Client: The target is an Rrf2 family transcriptional regulator, or possibly one domain of it.
Target sequence: MMPLSHRSLLAVAAVVDIALHARPSPVAAKFLAARHDLPPRHLETMLQALVRAGILKGVRGPRGGYELARERRRITAGDIARAAMQETSDETTPLPQSRLIDEVVGPALRRATDAFLGELDSVTVEDLCRQSEQKSVFGEIAQRADFTI
Starting nanobody, numbered sequentially along the chain: QVQLQESGGGLVQAGGSLTLSCAVSGLTFIIPRMGWFRQAPGKEREFVAAIIVGSGRTYYTDSVKGRFTISRDNAKNTVFLQMNSLKPEDTAVYYCAAAQFAGADDYDLWEEYAYWGQGTQVTVSS

Modelled complex:
Amino acid sequence: MMPLSHRSLLAVAAVVDIALHARPSPVAAKFLAARHDLPPRHLETMLQALVRAGILKGVRGPRGGYELARERRRITAGDIARAAMQETSDETTPLPQSRLIDEVVGPALRRATDAFLGELDSVTVEDLCRQSEQKSVFGEIAQRADFTI
Amino acid sequence: QVQLQESGGGLVQAGGSLTLSCAVSGLTFIIPRMGWFRQAPGKEREFVAAIIVGSGRTYYTDSVKGRFTISRDNAKNTVFLQMNSLKPEDTAVYYCAAAQFAGADDYDLWEEYAYWGQGTQVTVSS
Repeated sequence: MMPLSHRSLLAVAAVVDIALHARPSPVAAKFLAARHDLPPRHLETMLQALVRAGILKGVRGPRGGYELARERRRITAGDIARAAMQETSDETTPLPQSRLIDEVVGPALRRATDAFLGELDSVTVEDLCRQSEQKSVFGEIAQRADFTI
Repeated sequence: QVQLQESGGGLVQAGGSLTLSCAVSGLTFIIPRMGWFRQAPGKEREFVAAIIVGSGRTYYTDSVKGRFTISRDNAKNTVFLQMNSLKPEDTAVYYCAAAQFAGADDYDLWEEYAYWGQGTQVTVSS
């Protein structure tokens, strides 16, 4: 799995988790971190990127955390992946100016990127939530520990 | 800064055809959805057509289905509206718009489009 796909995977999973668990209260980062065995610092950086993209919103206070900023049927996996891609400014070496890159290779890779995101745009957070429930993903967690909400 | 520039508007006789173009420049992010809206004098802005950029999936308002076609040229970052069998009631200013989100069922809501062109006049004479 490519590094960008790894970040996109975690971002989509976090949004689905929040969508399923944000009632009656927003989901605190510590619960997400515990559920996915992630360092809280890395998770918080990702959650803030999703807030900047308008996918999540933060809620302050002792019962605060994160919740969706849009209805789950109005958010696609592609929307989340775009937000994750936009925040990965880990380019250490600028690309040289090249007609081969600009006119041939770049356009071909842009078409591939568009196709990848296009497939993800057919999948909503609502779809993933329903699939998670059908497969009892959090039911197994509930059987082992009654703390999901 | 994202900029949208429409072209191709003008005067055409009823039954005629016209192709509108929308050039997109200043991109700092990947645009997931493009749309066309129109506004006749004294009326509210209404949805005409939308395209999901990656998948190519298209949507149309009922009054233009079968007559209008939205399409995209990925290489030139340009969106088109082919308008056939034009009627006087198609007379309006046509706006190109770009959304920040692909969405699922909000393609016809103008509030979901963050970037707009200046508009191009289409006039259909009887």
Structures and binding verdicts alike are computed: the verdicts come from judging the interfaces of predicted complexes, not from measurement.

Client: The first trial makes two swaps in CDR3 of the nanobody, F101K and D105Y. Would the pair be a gain or a loss for binding to the target?

Consultant: A loss, and a large predicted one, so the starting design remains the reference. There, the binder's F101 packs against G54, R70 and D79 of the target, while D105 only grazes R73 and R74. With both swaps, the model offers no placement reliable enough to read contacts from. Lysine gives up an aromatic ring and tyrosine gives up a negative charge near two arginines, so either could plausibly cost binding. The trial can't separate them.

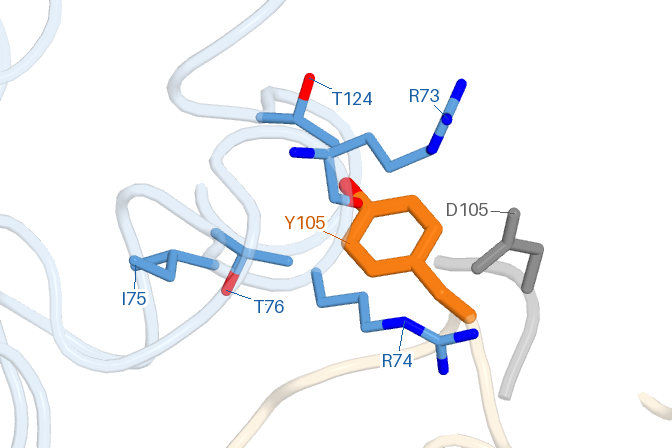
D105Y laid onto the earlier design's pose, with the old side chain gray, the new one orange and target residues including R73 and R74 blue. These views use one predicted model apiece and draw its polar contacts as dashes; some don't hold up in repeat predictions, and the text doesn't count them.

Client: Next is G54A, in the binder's CDR2. Would it strengthen how the binder grips the target?

Consultant: Yes, the prediction is stronger binding, and G54A is carried into the reference. The original glycine only brushes D114 and G118 of the target. Alanine packs on D114 and L117, and the binder's nearby I52 now packs on D121. The likely reason is simple: a methyl group gives this spot some surface to bury where glycine has none.

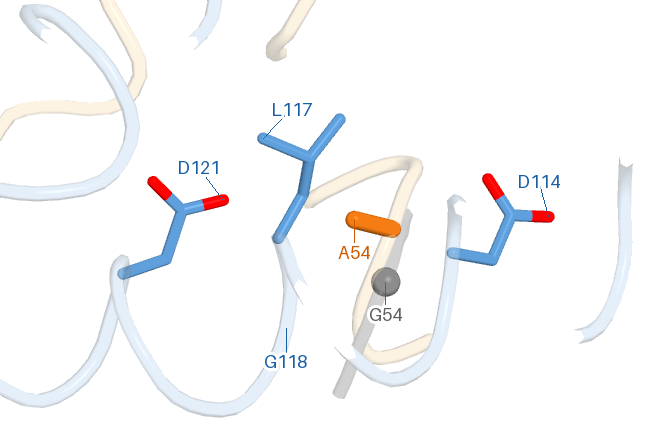
G54A in CDR2, shown with target residues D114, L117, G118 and D121.

Client: Now P32F, in CDR1. Compare this variant with the reference: which binds the target more tightly?

Consultant: The reference does, by a wide predicted margin, and it stays in place. Its P32 packs on the target's R82. With phenylalanine there, the modelled complex is too uncertain to say what the new side chain touches. One inference is that the larger ring does not fit where the compact proline did.

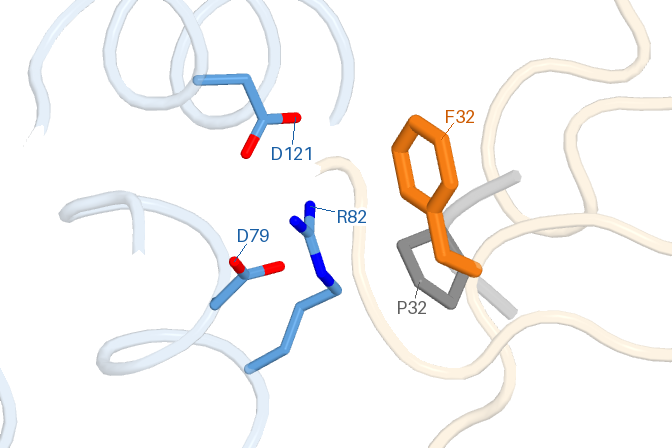
P32F in CDR1, shown with target residues D79, R82 and D121.

Client: Then E112D in CDR3, one acid for another. Would it help or hurt the interaction with the target?

Consultant: Help, according to the prediction, and D112 joins the reference. Both acids form salt bridges with R70 and R74 of the target, so the charge pairing survives the shortening. The surroundings change more. G103 of the binder gains backbone hydrogen bonds to R70 and D79, and D105 now packs on R74, while D106 loses its salt bridges to both arginines. Perhaps the shorter acid lets the loop settle closer, though that is only an inference.

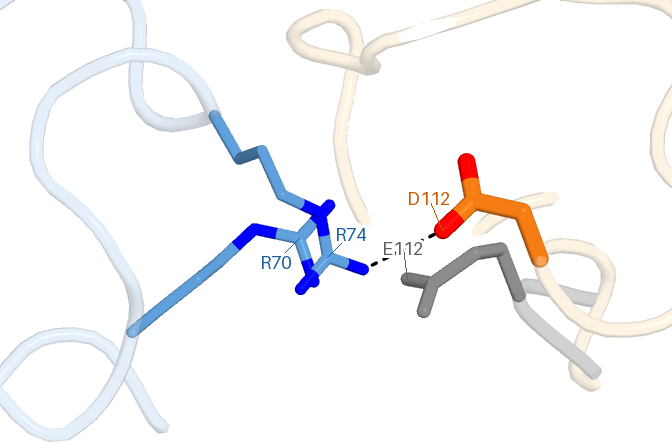
E112D in CDR3, shown with target residues R70 and R74.

Client: G103A is a small change in the same loop. Is it true that it would leave binding to the target unaffected?

Consultant: No, binding would drop, by a plain margin in the prediction, and the reference keeps its glycine. G103 makes backbone hydrogen bonds to the target's R70 and D79. A103 packs on R74 instead, and those bonds are gone. D106 recovers a salt bridge with R74, but D105 stops packing there. Even one added methyl group seems enough to disturb a position that works through its backbone.

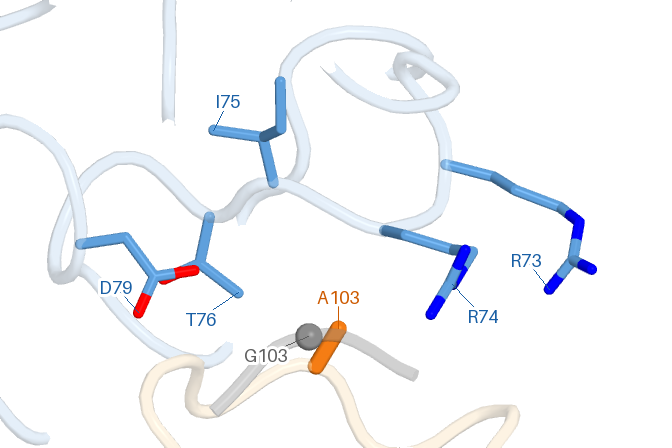
G103A in CDR3, shown with target residues including R74 and D79.

Client: Back to position 101 in CDR3, this time with F101N alone. Would that be a gain or a loss for binding to the target?

Consultant: A loss, again a large one as predicted, so F101 stays in the reference. Asparagine still packs on the target's R70 and D79 but no longer on G54. Around it, A102 stops packing on D121, G103 loses its backbone bond to R70, and D105 comes away from R74. The side chain of Q100 picks up a hydrogen bond to the backbone of R52, which evidently doesn't compensate. A small polar group probably can't replace the ring's greasy surface.

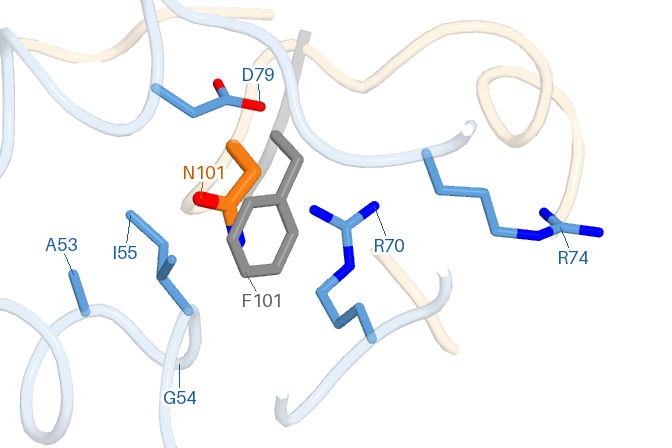
F101N in CDR3, shown with target residues including G54, R70 and D79.

Client: The next trial pairs F29T in CDR1 with V53T in CDR2. Would the two together strengthen how the binder grips the target?

Consultant: No, they weaken the predicted grip, plainly though not drastically, and neither is kept. F29 lies lightly against Q86 of the target, and T29 hydrogen-bonds to that same residue. Position 53 has no steady target contact before or after. The listed contacts therefore don't explain the drop. Losing greasy bulk at position 29 may matter, but V53T came along too, so the cause stays open.

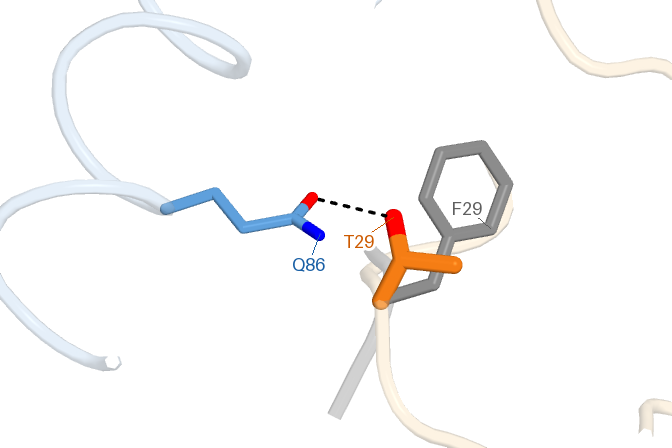
F29T in CDR1, shown with target residue Q86.

Client: F101Y keeps an aromatic ring and adds a hydroxyl. Compare this variant with the reference: which binds the target more tightly?

Consultant: The reference, with a large predicted advantage, so phenylalanine stays. Tyrosine's side chain gains a hydrogen bond to the backbone of the target's A53 and still packs on R70 and D79. It gives up the packing on G54, though, and the binder's D112 loses its salt bridge with R70. The added polar group may be poorly suited to a spot that phenylalanine fills with purely greasy surface.

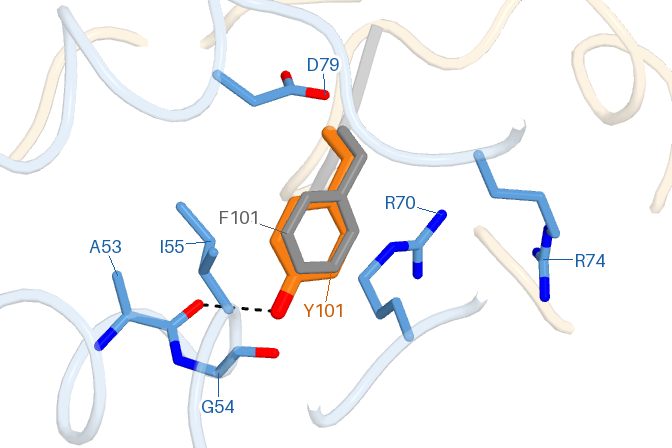
F101Y in CDR3, shown with target residues including A53, G54, R70 and D79.

Client: Now I30M in CDR1 together with F101D in CDR3. Would this pair help or hurt the interaction with the target?

Consultant: Hurt, and badly, in the prediction; the reference is unchanged. It has I30 packing on the target's R82 and F101 on G54, R70 and D79. For the double variant, neither new side chain can be placed with confidence. An aspartate at 101 would swap a greasy ring for a negative charge near the target's own D79, a plausible source of trouble. What I30M contributes can't be told from this trial.

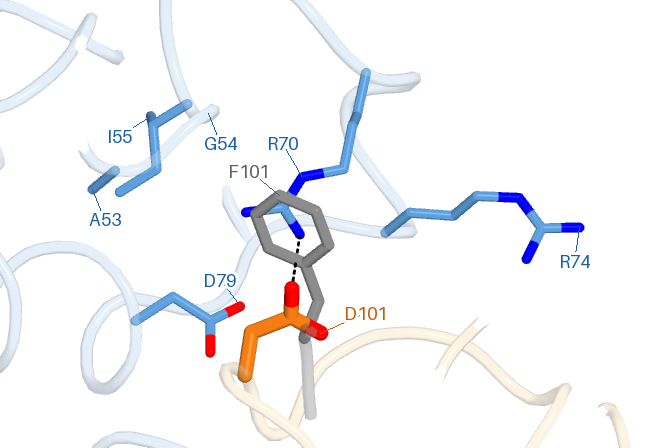
F101D in CDR3, shown with target residues including G54, R70 and D79.

Client: P32F returns, now joined by I52F in CDR2. Is it true that the pair would leave binding to the target unaffected?

Consultant: No, binding would drop a long way, the model predicts, and both original residues stay. P32 packs on the target's R82, while I52 now has only a slight touch on D121. The altered complex gives no dependable view of either phenylalanine. P32F alone already fares far worse, so the second ring at least offers no rescue. Too much bulk is a reasonable guess, but the effect of I52F is not isolated.

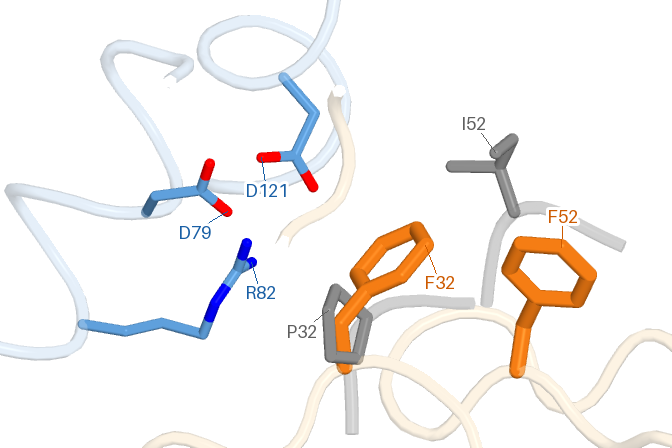
P32F and I52F, shown with target residues D79, R82 and D121.

Client: What about P32E, which puts a negative charge near the target's R82? A gain or a loss for binding?

Consultant: A loss, and a large one on the prediction, so proline remains. On paper, glutamate could attract R82, the arginine that P32 packs on. Yet the modelled interface is too unsettled to show such a pairing. Phenylalanine and glutamate differ in chemistry but are both bigger than proline, which suggests that a compact residue matters here more than an added charge.

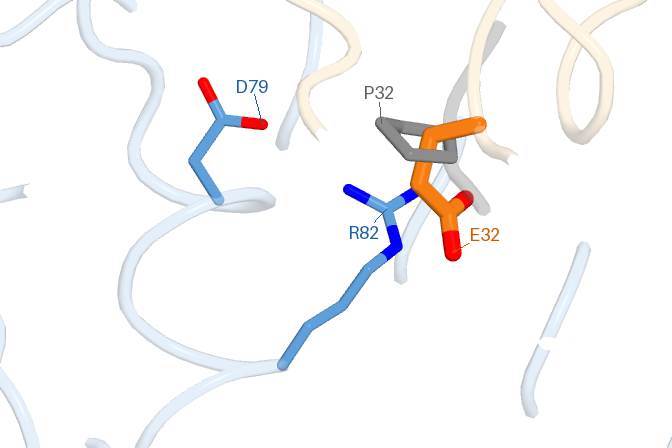
P32E in CDR1, shown with target residues D79 and R82.

Client: Two CDR3 swaps next, Q100G and D105T. Would they strengthen how the binder grips the target?

Consultant: No, they weaken it severely in the prediction, and the reference holds. Its Q100 side chain hydrogen-bonds to the backbone of the target's A53. D105 forms a salt bridge with R73 and packs on R74, despite having the like-charged E71 close by. Glycine has no side chain to make the first contact, and threonine has no charge to make the second. Those losses probably hurt, but the variant's interface can't be read reliably, and the trial doesn't divide the blame.

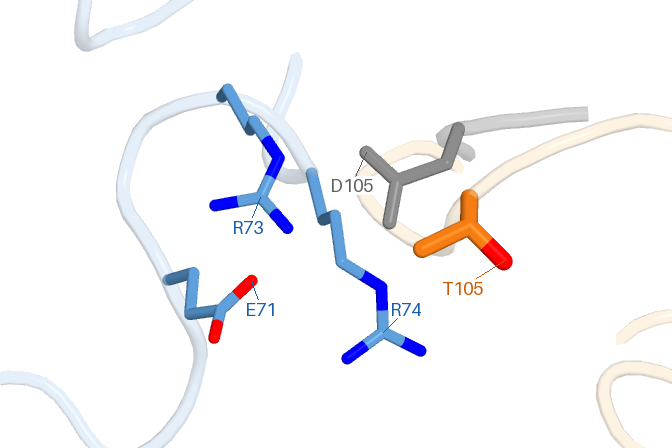
D105T laid onto the earlier design's pose, shown with target residues E71, R73 and R74.

Client: This trial turns A54 back to glycine and adds F101L. Compare the A54G, F101L variant with the reference: which binds the target more tightly?

Consultant: The reference, far more tightly by prediction, so A54 and F101 both stay. G54 is back to grazing D114, A115 and G118 of the target, without the packing on L117. L101 packs on I55, R70 and D79 but leaves G54 of the target. G103 also loses its backbone bond to R70, and D105 its packing on R74. Less buried surface at both sites fits the result, with the shares unknown.

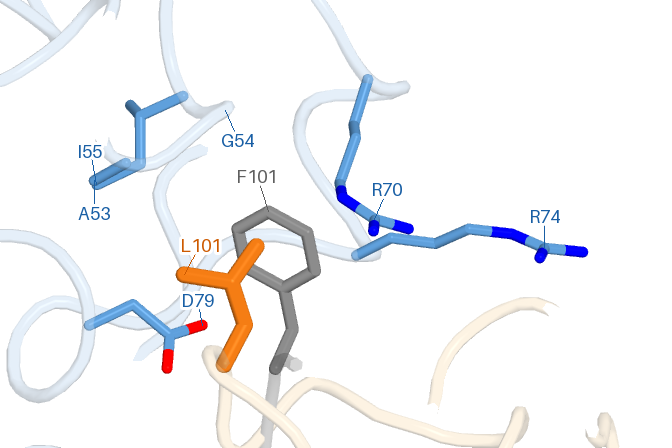
F101L from the paired trial, shown with target residues including G54, I55, R70 and D79.

Client: Then F101L by itself, with A54 left in place. Would it help or hurt the interaction with the target?

Consultant: Hurt, though the predicted drop is plain rather than large; F101 is retained. Leucine again trades the target's G54 for I55 while still packing on R70 and D79. A102 loses its packing on D121, G103 its backbone bond to R70, and D105 its packing on R74. New polar contacts appear, from Q100 to the backbone of R52 and from D106 to R74, without making up the difference. Greasy character alone seems not to replace the aromatic ring.

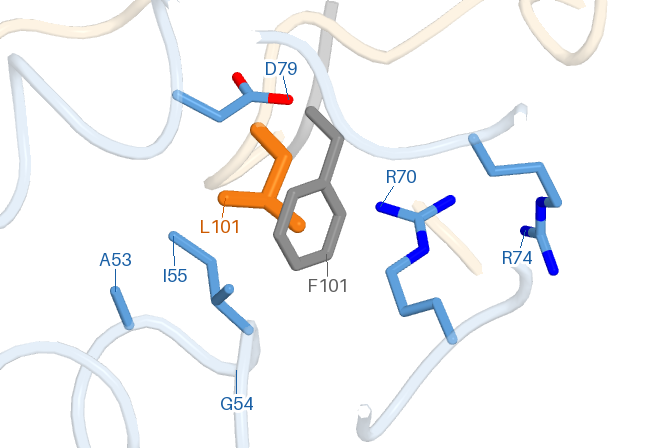
F101L as a single swap, shown with target residues including G54, I55, R70 and D79.

Client: Next come I52L in CDR2 and A104T in CDR3. Is it true that they would leave binding to the target unaffected?

Consultant: No, binding would rise, by a plain predicted margin, and both swaps enter the reference. The contacts don't explain why. I52 barely reaches the target's D121, and L52 has no steady contact. Position 104 only skims R74 with either residue. The framework residue R72 even loses its salt bridge with D114. The gain belongs to the pair, and neither swap can claim it alone.

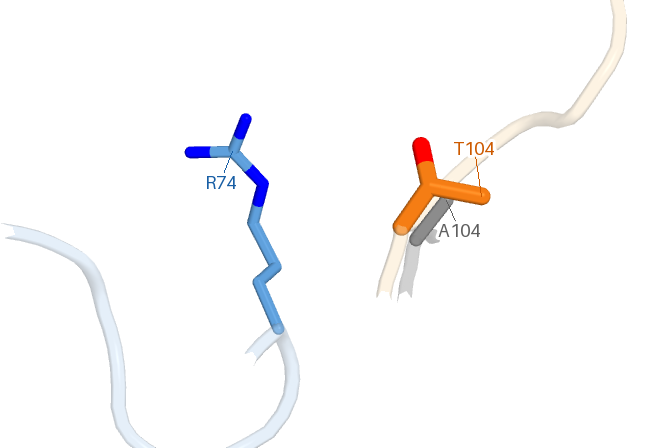
A104T in CDR3, shown with target residue R74.

Client: G103L puts a much larger side chain at that glycine. Would it be a gain or a loss for binding to the target?

Consultant: A loss, a large one in the prediction, so G103 stays. Leucine packs on the target's T76, but the backbone hydrogen bonds to R70 and D79 disappear. D105 no longer packs on R74, and D112 loses its salt bridge with that arginine. The bridge from R72 to D114 returns without rescuing the variant. As with alanine, a side chain here seems to come at the backbone's expense.

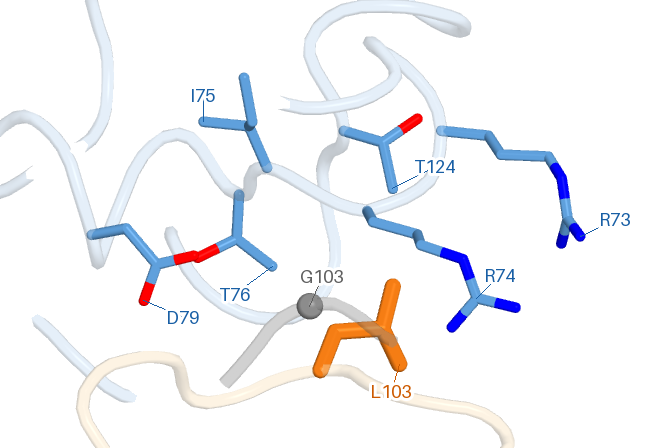
G103L in CDR3, shown with target residues including R74, T76 and D79.

Client: And F29L, in CDR1? Would it strengthen how the binder grips the target?

Consultant: No, predicted binding stays roughly where it was, and the reference keeps F29. The phenylalanine packs on the target's Q86, which leucine barely meets. Meanwhile, T28 gains a hydrogen bond to Q86, and R72 regains its salt bridge with D114. These gains may offset the lost packing, and leucine at least remains greasy.

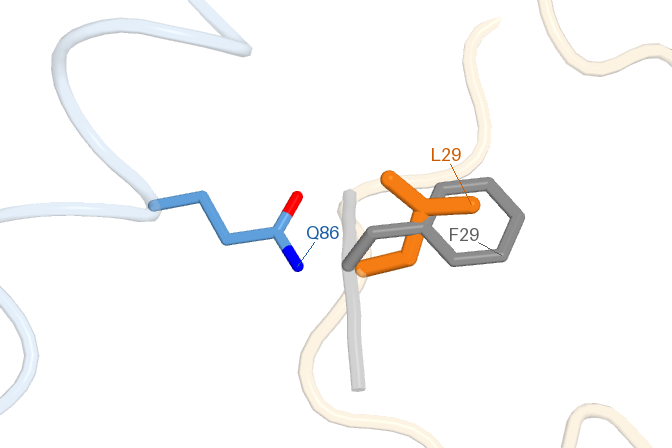
F29L in CDR1, shown with target residue Q86.

Client: Which design stands at the end?

Consultant: The one carrying G54A, E112D, I52L and A104T, predicted to bind far better than the starting nanobody.
Final design: QVQLQESGGGLVQAGGSLTLSCAVSGLTFIIPRMGWFRQAPGKEREFVAAILVASGRTYYTDSVKGRFTISRDNAKNTVFLQMNSLKPEDTAVYYCAAAQFAGTDDYDLWEDYAYWGQGTQVTVSS

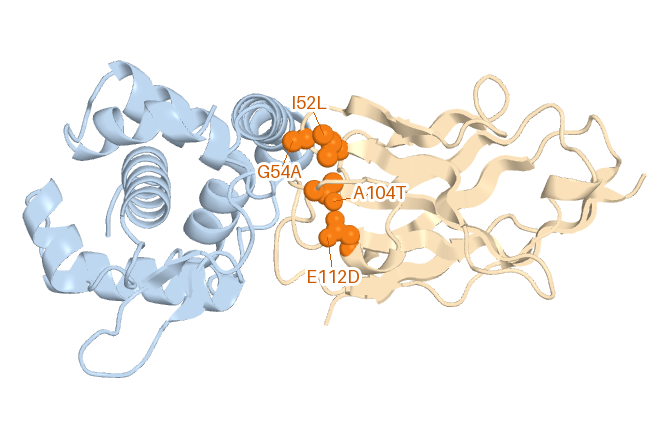
The whole final complex, with the target pale blue, the binder pale orange and the side chains that differ from the start as orange spheres.

Client: So what does this target want from a binder?

Consultant: The predictions favor a greasy, aromatic anchor at position 101, set against the target's G54, R70 and D79. Phenylalanine does better there than asparagine, tyrosine or leucine, and the charged replacements also fail, though only in company with other swaps. Beside it, G103 should stay glycine so that its backbone can bond to R70 and D79.

The target's arginines call for acids. Aspartate at 112 is favored over glutamate, pairing with R70 and R74. D105 faces R73 and R74 and looks worth keeping, as does Q100 for its bond to A53, but their replacements were never tested alone.

In CDR1, keep P32 compact against R82, since both larger residues tried there lose heavily. Position 29 tolerates leucine; threonine is doubtful, having been tried only alongside V53T. In CDR2, alanine at 54 is favored over glycine for its packing on D114 and L117. L52 and T104 are best kept as a pair, for a benefit the contacts leave unexplained.